Editing a minibinder against a Moabitevirus ATP-dependent protease subunit

The starting design was a 65-residue minibinder, modelled with its third helix lying across a Moabitevirus ATP-dependent protease subunit.

Target sequence (possibly one domain of the protein): MSIILYHKGVIAADSRGIIDQGKYTERLCGMLKLFSFGGKVVMGMVGDNTTIDWACKEFFYFSEKVIEMEEGDLDTLPLSKDILERYGMEDSTRTLCFMTRRHHYYVGVTGIIRWEKGIPWAAGNGMRTALQSLSNGFDVESSVRNAILMNPDCGGTVVIHHAKDLELIKRKKSK

Starting design: MTYKIPAKRLKQIQEIILKGYESEEDLKTILKFFKRLLASGSDEVELTVDDVLDIQLLEFGIRIN

The predicted pose of the binder on its target:
Amino acid sequence: MSIILYHKGVIAADSRGIIDQGKYTERLCGMLKLFSFGGKVVMGMVGDNTTIDWACKEFFYFSEKVIEMEEGDLDTLPLSKDILERYGMEDSTRTLCFMTRRHHYYVGVTGIIRWEKGIPWAAGNGMRTALQSLSNGFDVESSVRNAILMNPDCGGTVVIHHAKDLELIKRKKSK
Amino acid sequence: MTYKIPAKRLKQIQEIILKGYESEEDLKTILKFFKRLLASGSDEVELTVDDVLDIQLLEFGIRIN
């Protein structure tokens, strides 16, 4: 159970983990949902209570693709159904998103999509509350806190990253 | 309260989303939704929070009402 919110070069997430062991459910604090790799990309994940180790191994494929999209100033990158199924993207059990210094990207039903500037992006069971808070004039951090207050499965410390702190990815084609 | 997107980009997003669905009922729902958003004929489309949410749900493979 999660909330990730992106708007205008700010991405924030809760840190609550939910572990269902069949016999009991645990609520944890300190579960990372935002990952910074190489200083160029912040990656976000909503879905399974996966380890950081799993996130590193599986998500480098997509971060390389996002870097390629940024270098080429691409707004879409189709991916095969096989790849989307391998990473659990076909049935929305998992959502992946990426922030670069310039843009926000996510993995959709057919591949990687660059989100439109000026429009917020959210994922997780807190996404409706977070988007509504932004539309009511709250900033990204406050909107995630509001989502935490309204959703008992969201919680913990709010983790925040700013696009301005990321290294610029050089474009190989002028636009 | 509203967000702006170029109509051209919204049509591109519509085309991308449609490729991820096969059921006739799903395709009809998606076409109706985008027809409503594009009905003004304007080069820029205004989206409510609920429209932004619905676009995201469709891009996640989740049905909308």

All structures and binding effects here were computed predictions, and none was measured. Residues numbered 75 and up are the target's, and lower numbers are the binder's unless stated otherwise.

Along the third helix, Val49 and Leu53 rested on Leu131, and Asp50 paired with Arg128. Gln56 sat among Trp115, Trp121 and Met127, Glu59 hydrogen-bonded to Tyr106, and Phe60 touched Thr95, Trp121 and Ala123. The binder's N-terminal segment lay along Glu116, Ile119 and Pro120, while its first helix offered Arg9 to Asp75. Each variant was made from, and compared with, the best design so far, called the reference.

In the model, E59G appeared to leave the binder no better or worse at binding. Glycine gave up the side-chain hydrogen bond and packing with Tyr106 but kept the backbone hydrogen bond to Val109. That suggested the glutamate side chain was dispensable, although contacts also shifted around the N-terminus. The reference stayed as it was.

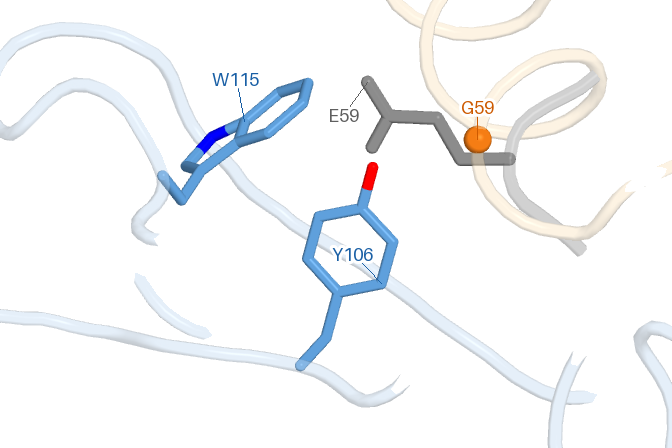
E59G near the target's Tyr106 and Trp115, with the old side chain in gray, the new one in orange and target residues in blue. Dashes in these pictures mark polar contacts in a single prediction; the text follows the consensus of the predictions, so the two can differ.

With Y3M and V49T together, predicted affinity rose above the reference. Met3, in the N-terminal loop, kept tyrosine's contact with Pro120 but let go of Ile119. Thr49, similar in shape to valine but more polar, still touched Leu131 and Gln132. Met1 gained Pro120 and Leu134, and Gln56 added packing on Ala122, so the binder may have settled more snugly. Neither edit could be credited alone, and both were carried forward.

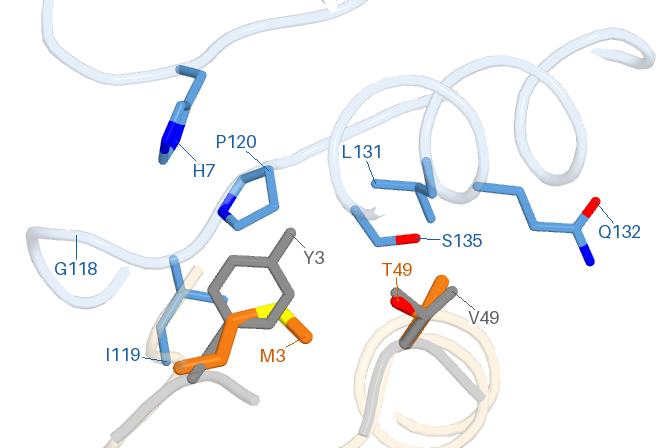
Y3M and V49T with the target's Ile119, Pro120, Leu131 and Gln132.

For M1Y with F60S, the predicted call was much weaker binding, and the model could not place the binder reliably. Met1 had touched the target's His7, Pro120, Leu134 and Ser135, while Phe60 had covered Thr95, Trp121, Ala123 and Met127. Serine would leave that largely nonpolar patch bare, though the bulkier first residue could also have been responsible.

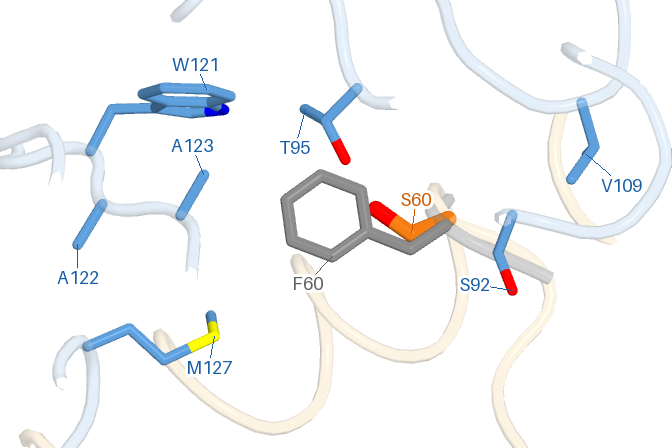
F60S with the target's Thr95, Trp121, Ala123 and Met127.

G20Y with T49Y appeared to make the modelled binder worse at binding. Tyr20, in the first helix, reached Val109 and the backbone of Glu90, where glycine had only grazed the target. Tyr49 spread over Pro120, Leu131, Leu134 and Ser135 but left Gln132. Meanwhile Met1 lost Ser135 and Ile16 traded Thr76 for Thr110, so the added rings may have displaced existing packing.

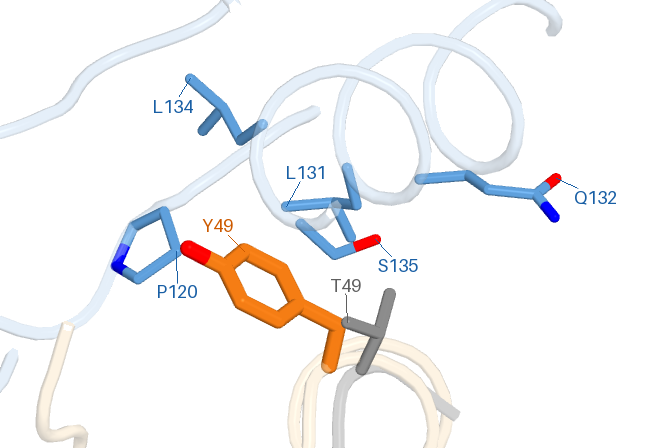
T49Y with the target's Pro120, Leu131, Gln132, Leu134 and Ser135.

The Q12K variant's predicted affinity sank far below the reference. Gln12, in the first helix, had hardly met Asp75, whereas lysine formed a salt bridge with it. However, Arg9 lost its hydrogen bond to the Asp75 backbone and picked up Glu116, and Leu57 came off Met127. The new charge may have competed with Arg9, though these shifts did not obviously explain so large a drop.

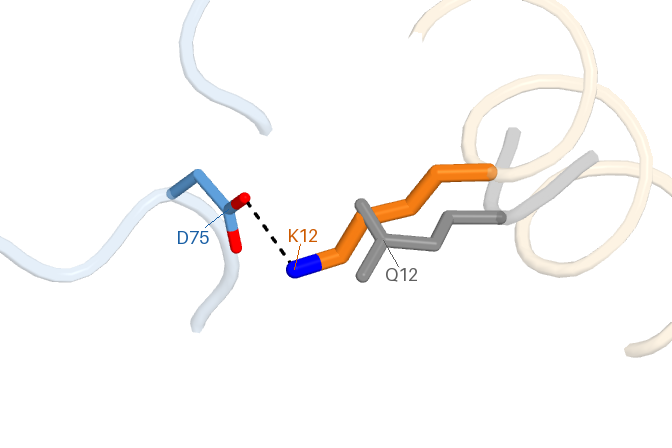
Q12K beside the target's Asp75.

L53Q was predicted to reduce binding. Leucine had lain against Met127, Arg128 and Leu131 on a target helix. Glutamine kept the first two but lost Leu131, and Thr49 lost Gln132. A polar amide was plausibly a poor match for this greasy surface.

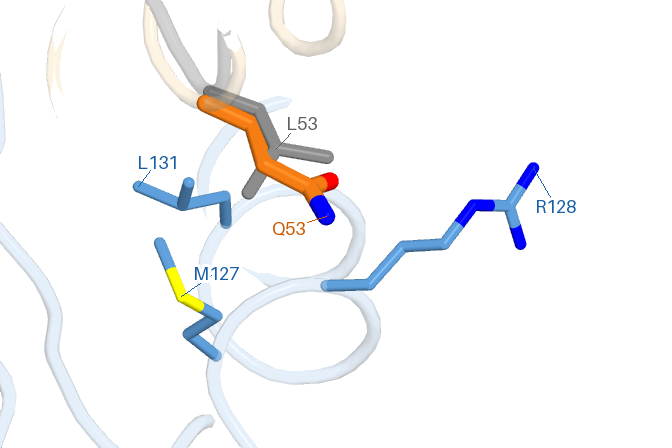
L53Q with the target's Met127, Arg128 and Leu131.

In the model, Q56L appeared to leave the binder better at binding. Leucine kept the packing on Trp115, Trp121, Ala122 and Met127 while giving up glutamine's hydrogen bond to the Ala122 backbone. Burying an amide means stripping away its water, and in this hydrophobic pocket the hydrogen bond probably did not repay that cost. Q56L joined Y3M and V49T in the reference.

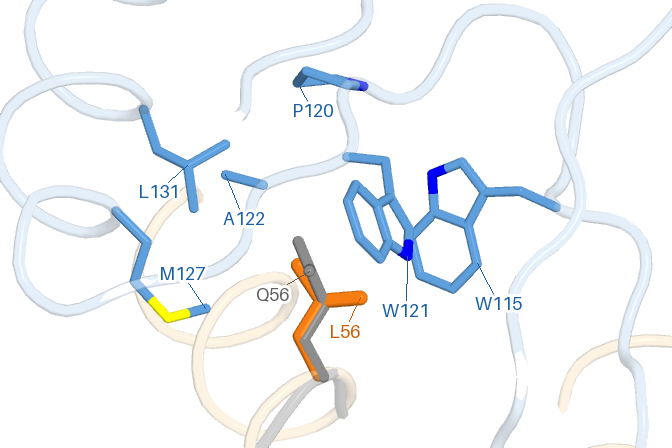
Q56L among the target's Trp115, Trp121, Ala122 and Met127.

With I5K and G61V, predicted affinity fell far below the reference, and no dependable binding mode emerged. Ile5, on the first strand, had packed on Glu116 and Ile119, and Gly61 had skimmed Ser92 and Val109 just past the third helix. Lysine might have spoiled the packing, or valine might have strained a turn that needed glycine's flexibility.

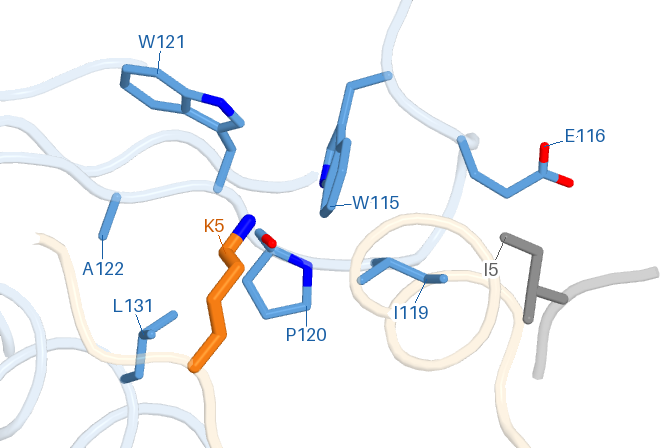
I5K laid onto the reference pose, near the target's Glu116, Ile119 and Pro120.

The predicted call for L53G was no real change in binding. Glycine only brushed Met127, Arg128 and Leu131, but its neighbours seemed to compensate: Val52 reached Leu131, Asp54 formed a salt bridge with Arg128, and the Asp50 backbone hydrogen-bonded to that arginine. Removing the side chain was thus tolerated better than making it glutamine. The reference kept leucine.

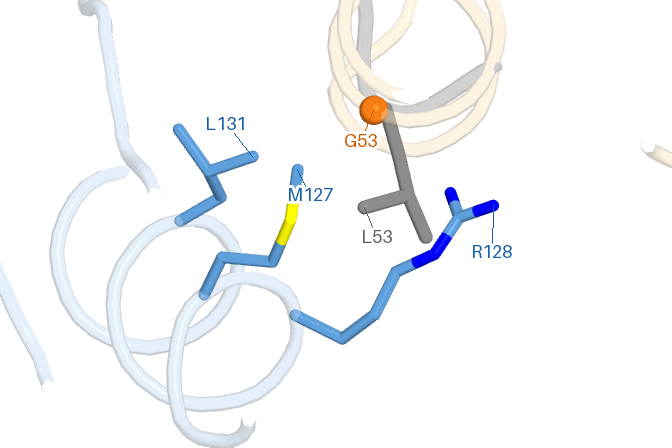
L53G with the target's Met127, Arg128 and Leu131.

L56F appeared to leave the modelled binder much worse at binding, without a trustworthy placement on the target. Leucine had fitted among Trp115, Trp121, Ala122 and Met127. Phenylalanine is also hydrophobic, so the likely problem was a ring too large and rigid for the pocket.

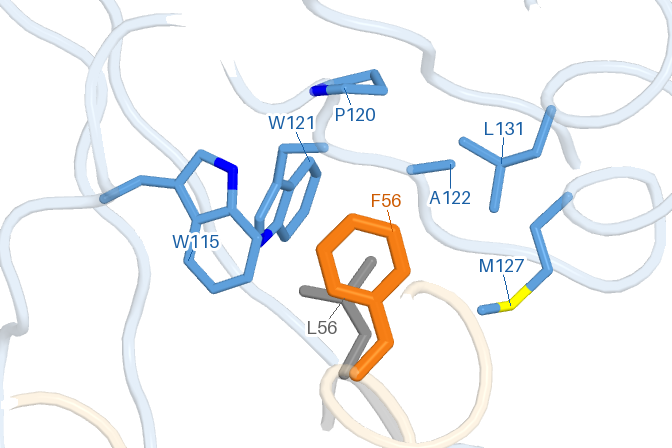
L56F among the target's Trp115, Trp121, Ala122 and Met127.

For E59K with G61S, predicted affinity dropped far below the reference, and the binder's position became uncertain. Glu59 had hydrogen-bonded to Tyr106 and Val109 and packed on Gly108. The charge reversal could have upset this site, but Gly61 was replaced too, as in the I5K pair, so the cause stayed open.

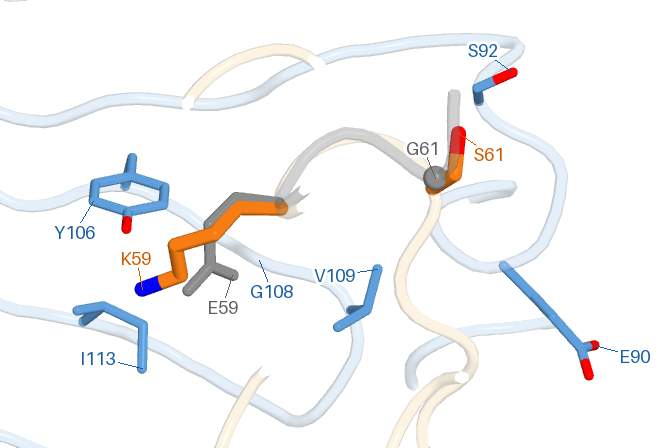
E59K and G61S laid onto the reference pose, near the target's Ser92, Tyr106, Gly108 and Val109.

I16N was predicted to do little to binding. Isoleucine had packed on Thr76 and Ile113, while asparagine made only glancing contact there. This first-helix packing apparently contributed little, and the edit was not kept.

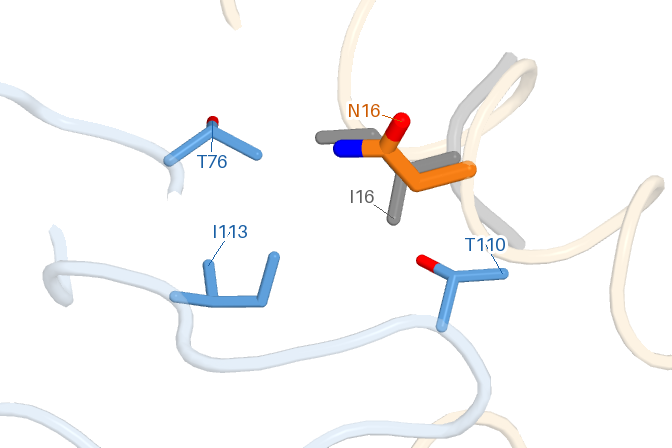
I16N with the target's Thr76, Thr110 and Ile113.

In the model, E59L appeared to weaken binding. Leucine packed on Tyr106 and Trp115 but lost the hydrogen bonds, including the backbone link to Val109, and Ile55 came off Trp115. Since glycine had kept that link at no evident cost, leucine probably did its harm by disturbing the local fit.

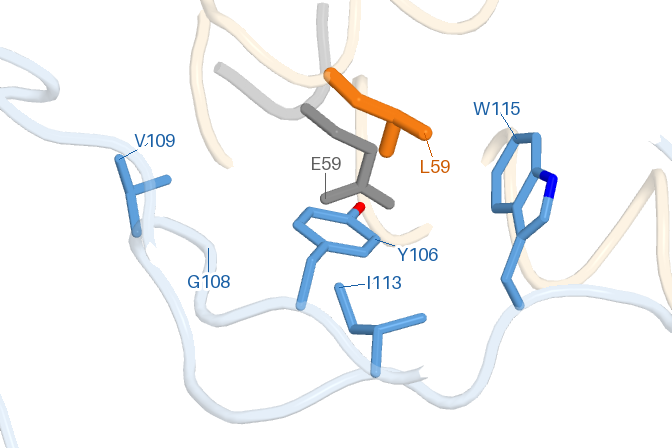
E59L with the target's Tyr106, Val109 and Trp115.

With K4Y and R9K, predicted affinity sank far below the reference, and the model found no convincing way to seat the binder. Lys4 had been at the fringe of Glu116 and Ile119. Arg9 had paired with Asp75 and hydrogen-bonded to the backbones of Asp75 and Arg114. Lysine keeps the charge but lacks arginine's broad hydrogen-bonding head, a plausible cause that could not be separated from K4Y.

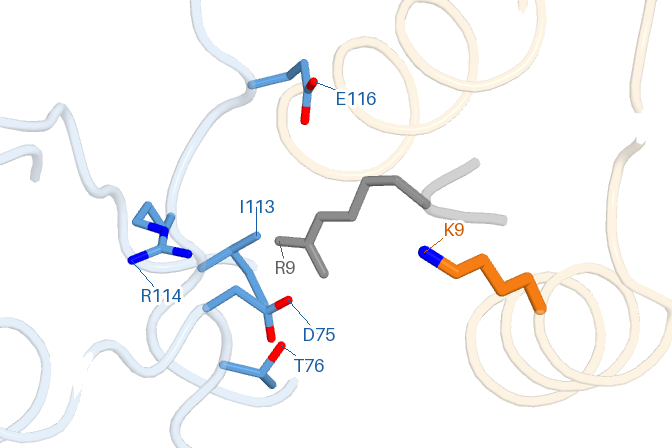
R9K laid onto the reference pose, near the target's Asp75, Arg114 and Glu116.

The predicted call for L56R with L58V was a large loss of binding. Arg56 hydrogen-bonded to the Ala122 backbone and still touched Trp121 and Met127, but lost Trp115, as did Ile55. Glu59 lost its backbone link to Val109. Leu58 had scarcely touched Val109 and valine made no lasting contact, so a charge in the hydrophobic pocket was the likelier, though unproven, culprit.

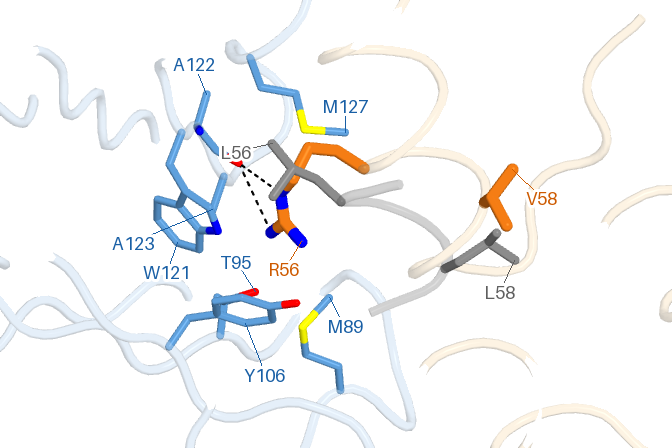
L56R and L58V near the target's Trp121, Ala122 and Met127.

L53A with E59N appeared to make the modelled binder worse at binding. Ala53 kept Arg128 but lost Met127 and Leu131. Asn59 retained the Tyr106 hydrogen bond and the backbone link to Val109, losing Gly108 and the side-chain bond to Val109. Glycine had been tolerated at each position separately, so lost contacts alone did not explain the result.

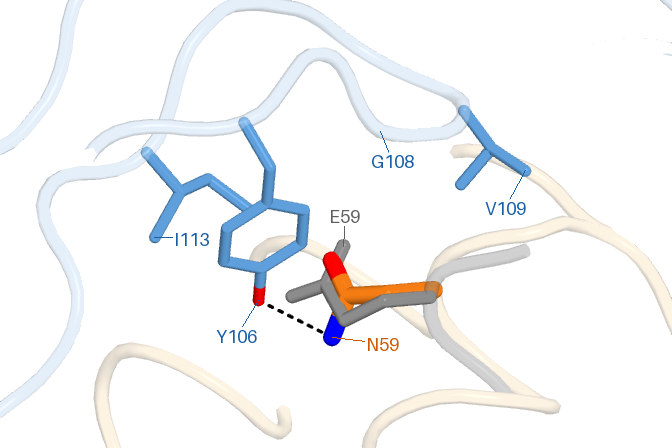
E59N with the target's Tyr106, Gly108 and Val109.

The I62R variant's predicted affinity stayed about level with the reference. Both side chains rested on Ser92, suggesting that this loop position was exposed enough to accept a charge. The reference was unchanged.

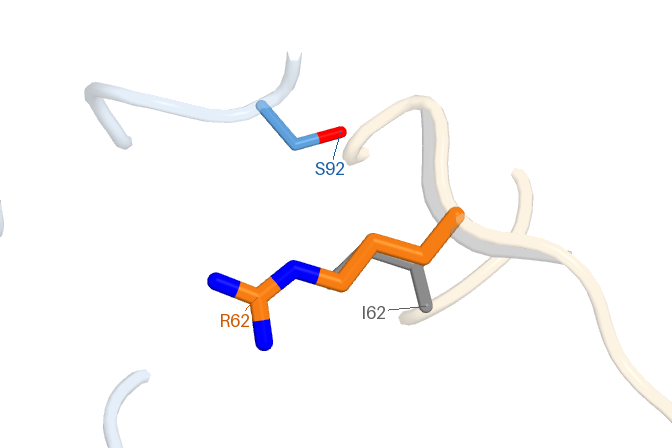
I62R beside the target's Ser92.

I55L was predicted to make little difference to binding. Leucine packed on Trp115 as isoleucine had, so the branching of this third-helix side chain seemed unimportant. Isoleucine stayed.

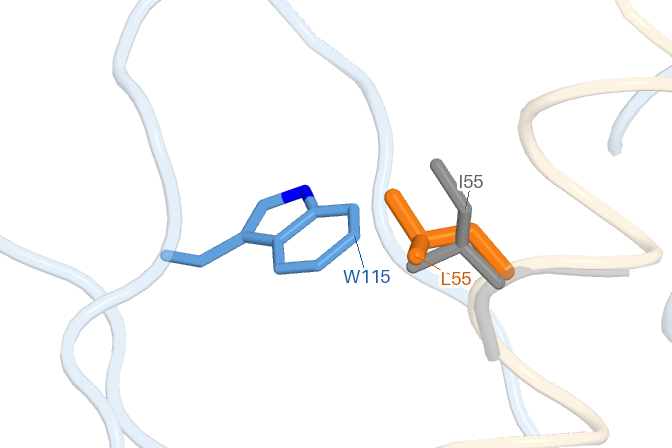
I55L beside the target's Trp115.

In the model, L58Y with F60L appeared to leave the binder far worse at binding. Tyr58 remained marginal at Val109. Leu60 kept Thr95 and gained a backbone hydrogen bond to Ser92, but lost Trp121, Ala123 and Met127. As with F60S, this pointed to the missing ring, although neither variant changed Phe60 alone.

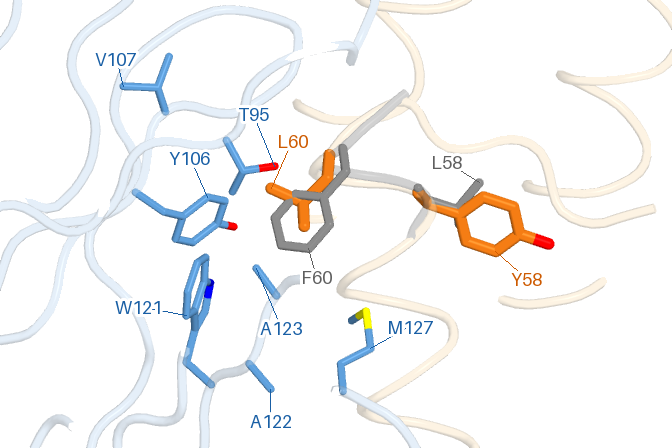
F60L and L58Y near the target's Thr95, Trp121, Ala123 and Met127.

The best design overall carried Y3M, V49T and Q56L. It had a confidently modelled interface and was predicted to bind far better than the start.

Final design: MTMKIPAKRLKQIQEIILKGYESEEDLKTILKFFKRLLASGSDEVELTTDDVLDILLLEFGIRIN

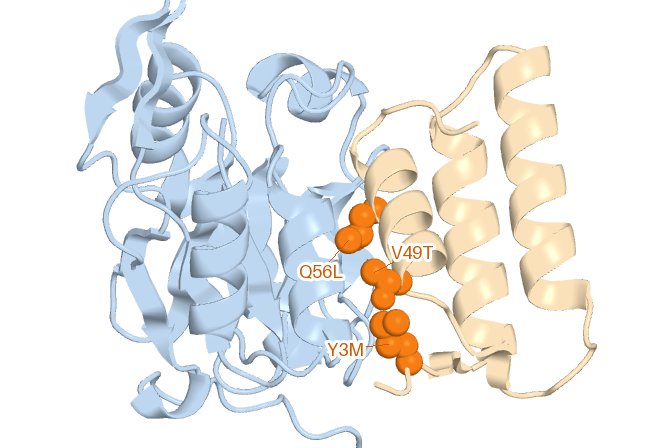
The final complex, with the target in pale blue, the binder in pale orange and the side chains that differ from the start as orange spheres.

For this target, the predictions favored a helix presenting a medium-sized aliphatic side chain to the pocket formed by Trp115, Trp121, Ala122 and Met127. Leucine at binder position 56 was the clearest case, beating both glutamine and phenylalanine. On weaker evidence from paired edits, they also favored phenylalanine at 60, arginine at 9 facing Asp75, glycine at 61, hydrophobic Met1 and Ile5, and Met3 together with a compact Thr49. Positions 16, 55 and 62 each tolerated the substitution tried, and 53 and 59 each tolerated glycine.

The predictions argued against glutamine at 53, leucine at 59, an extra positive charge beside Arg9, and bulk or probably charge in the pocket at 56. A new salt bridge or hydrogen bond did not by itself improve predicted binding, and it often came with losses among the contacts already in place.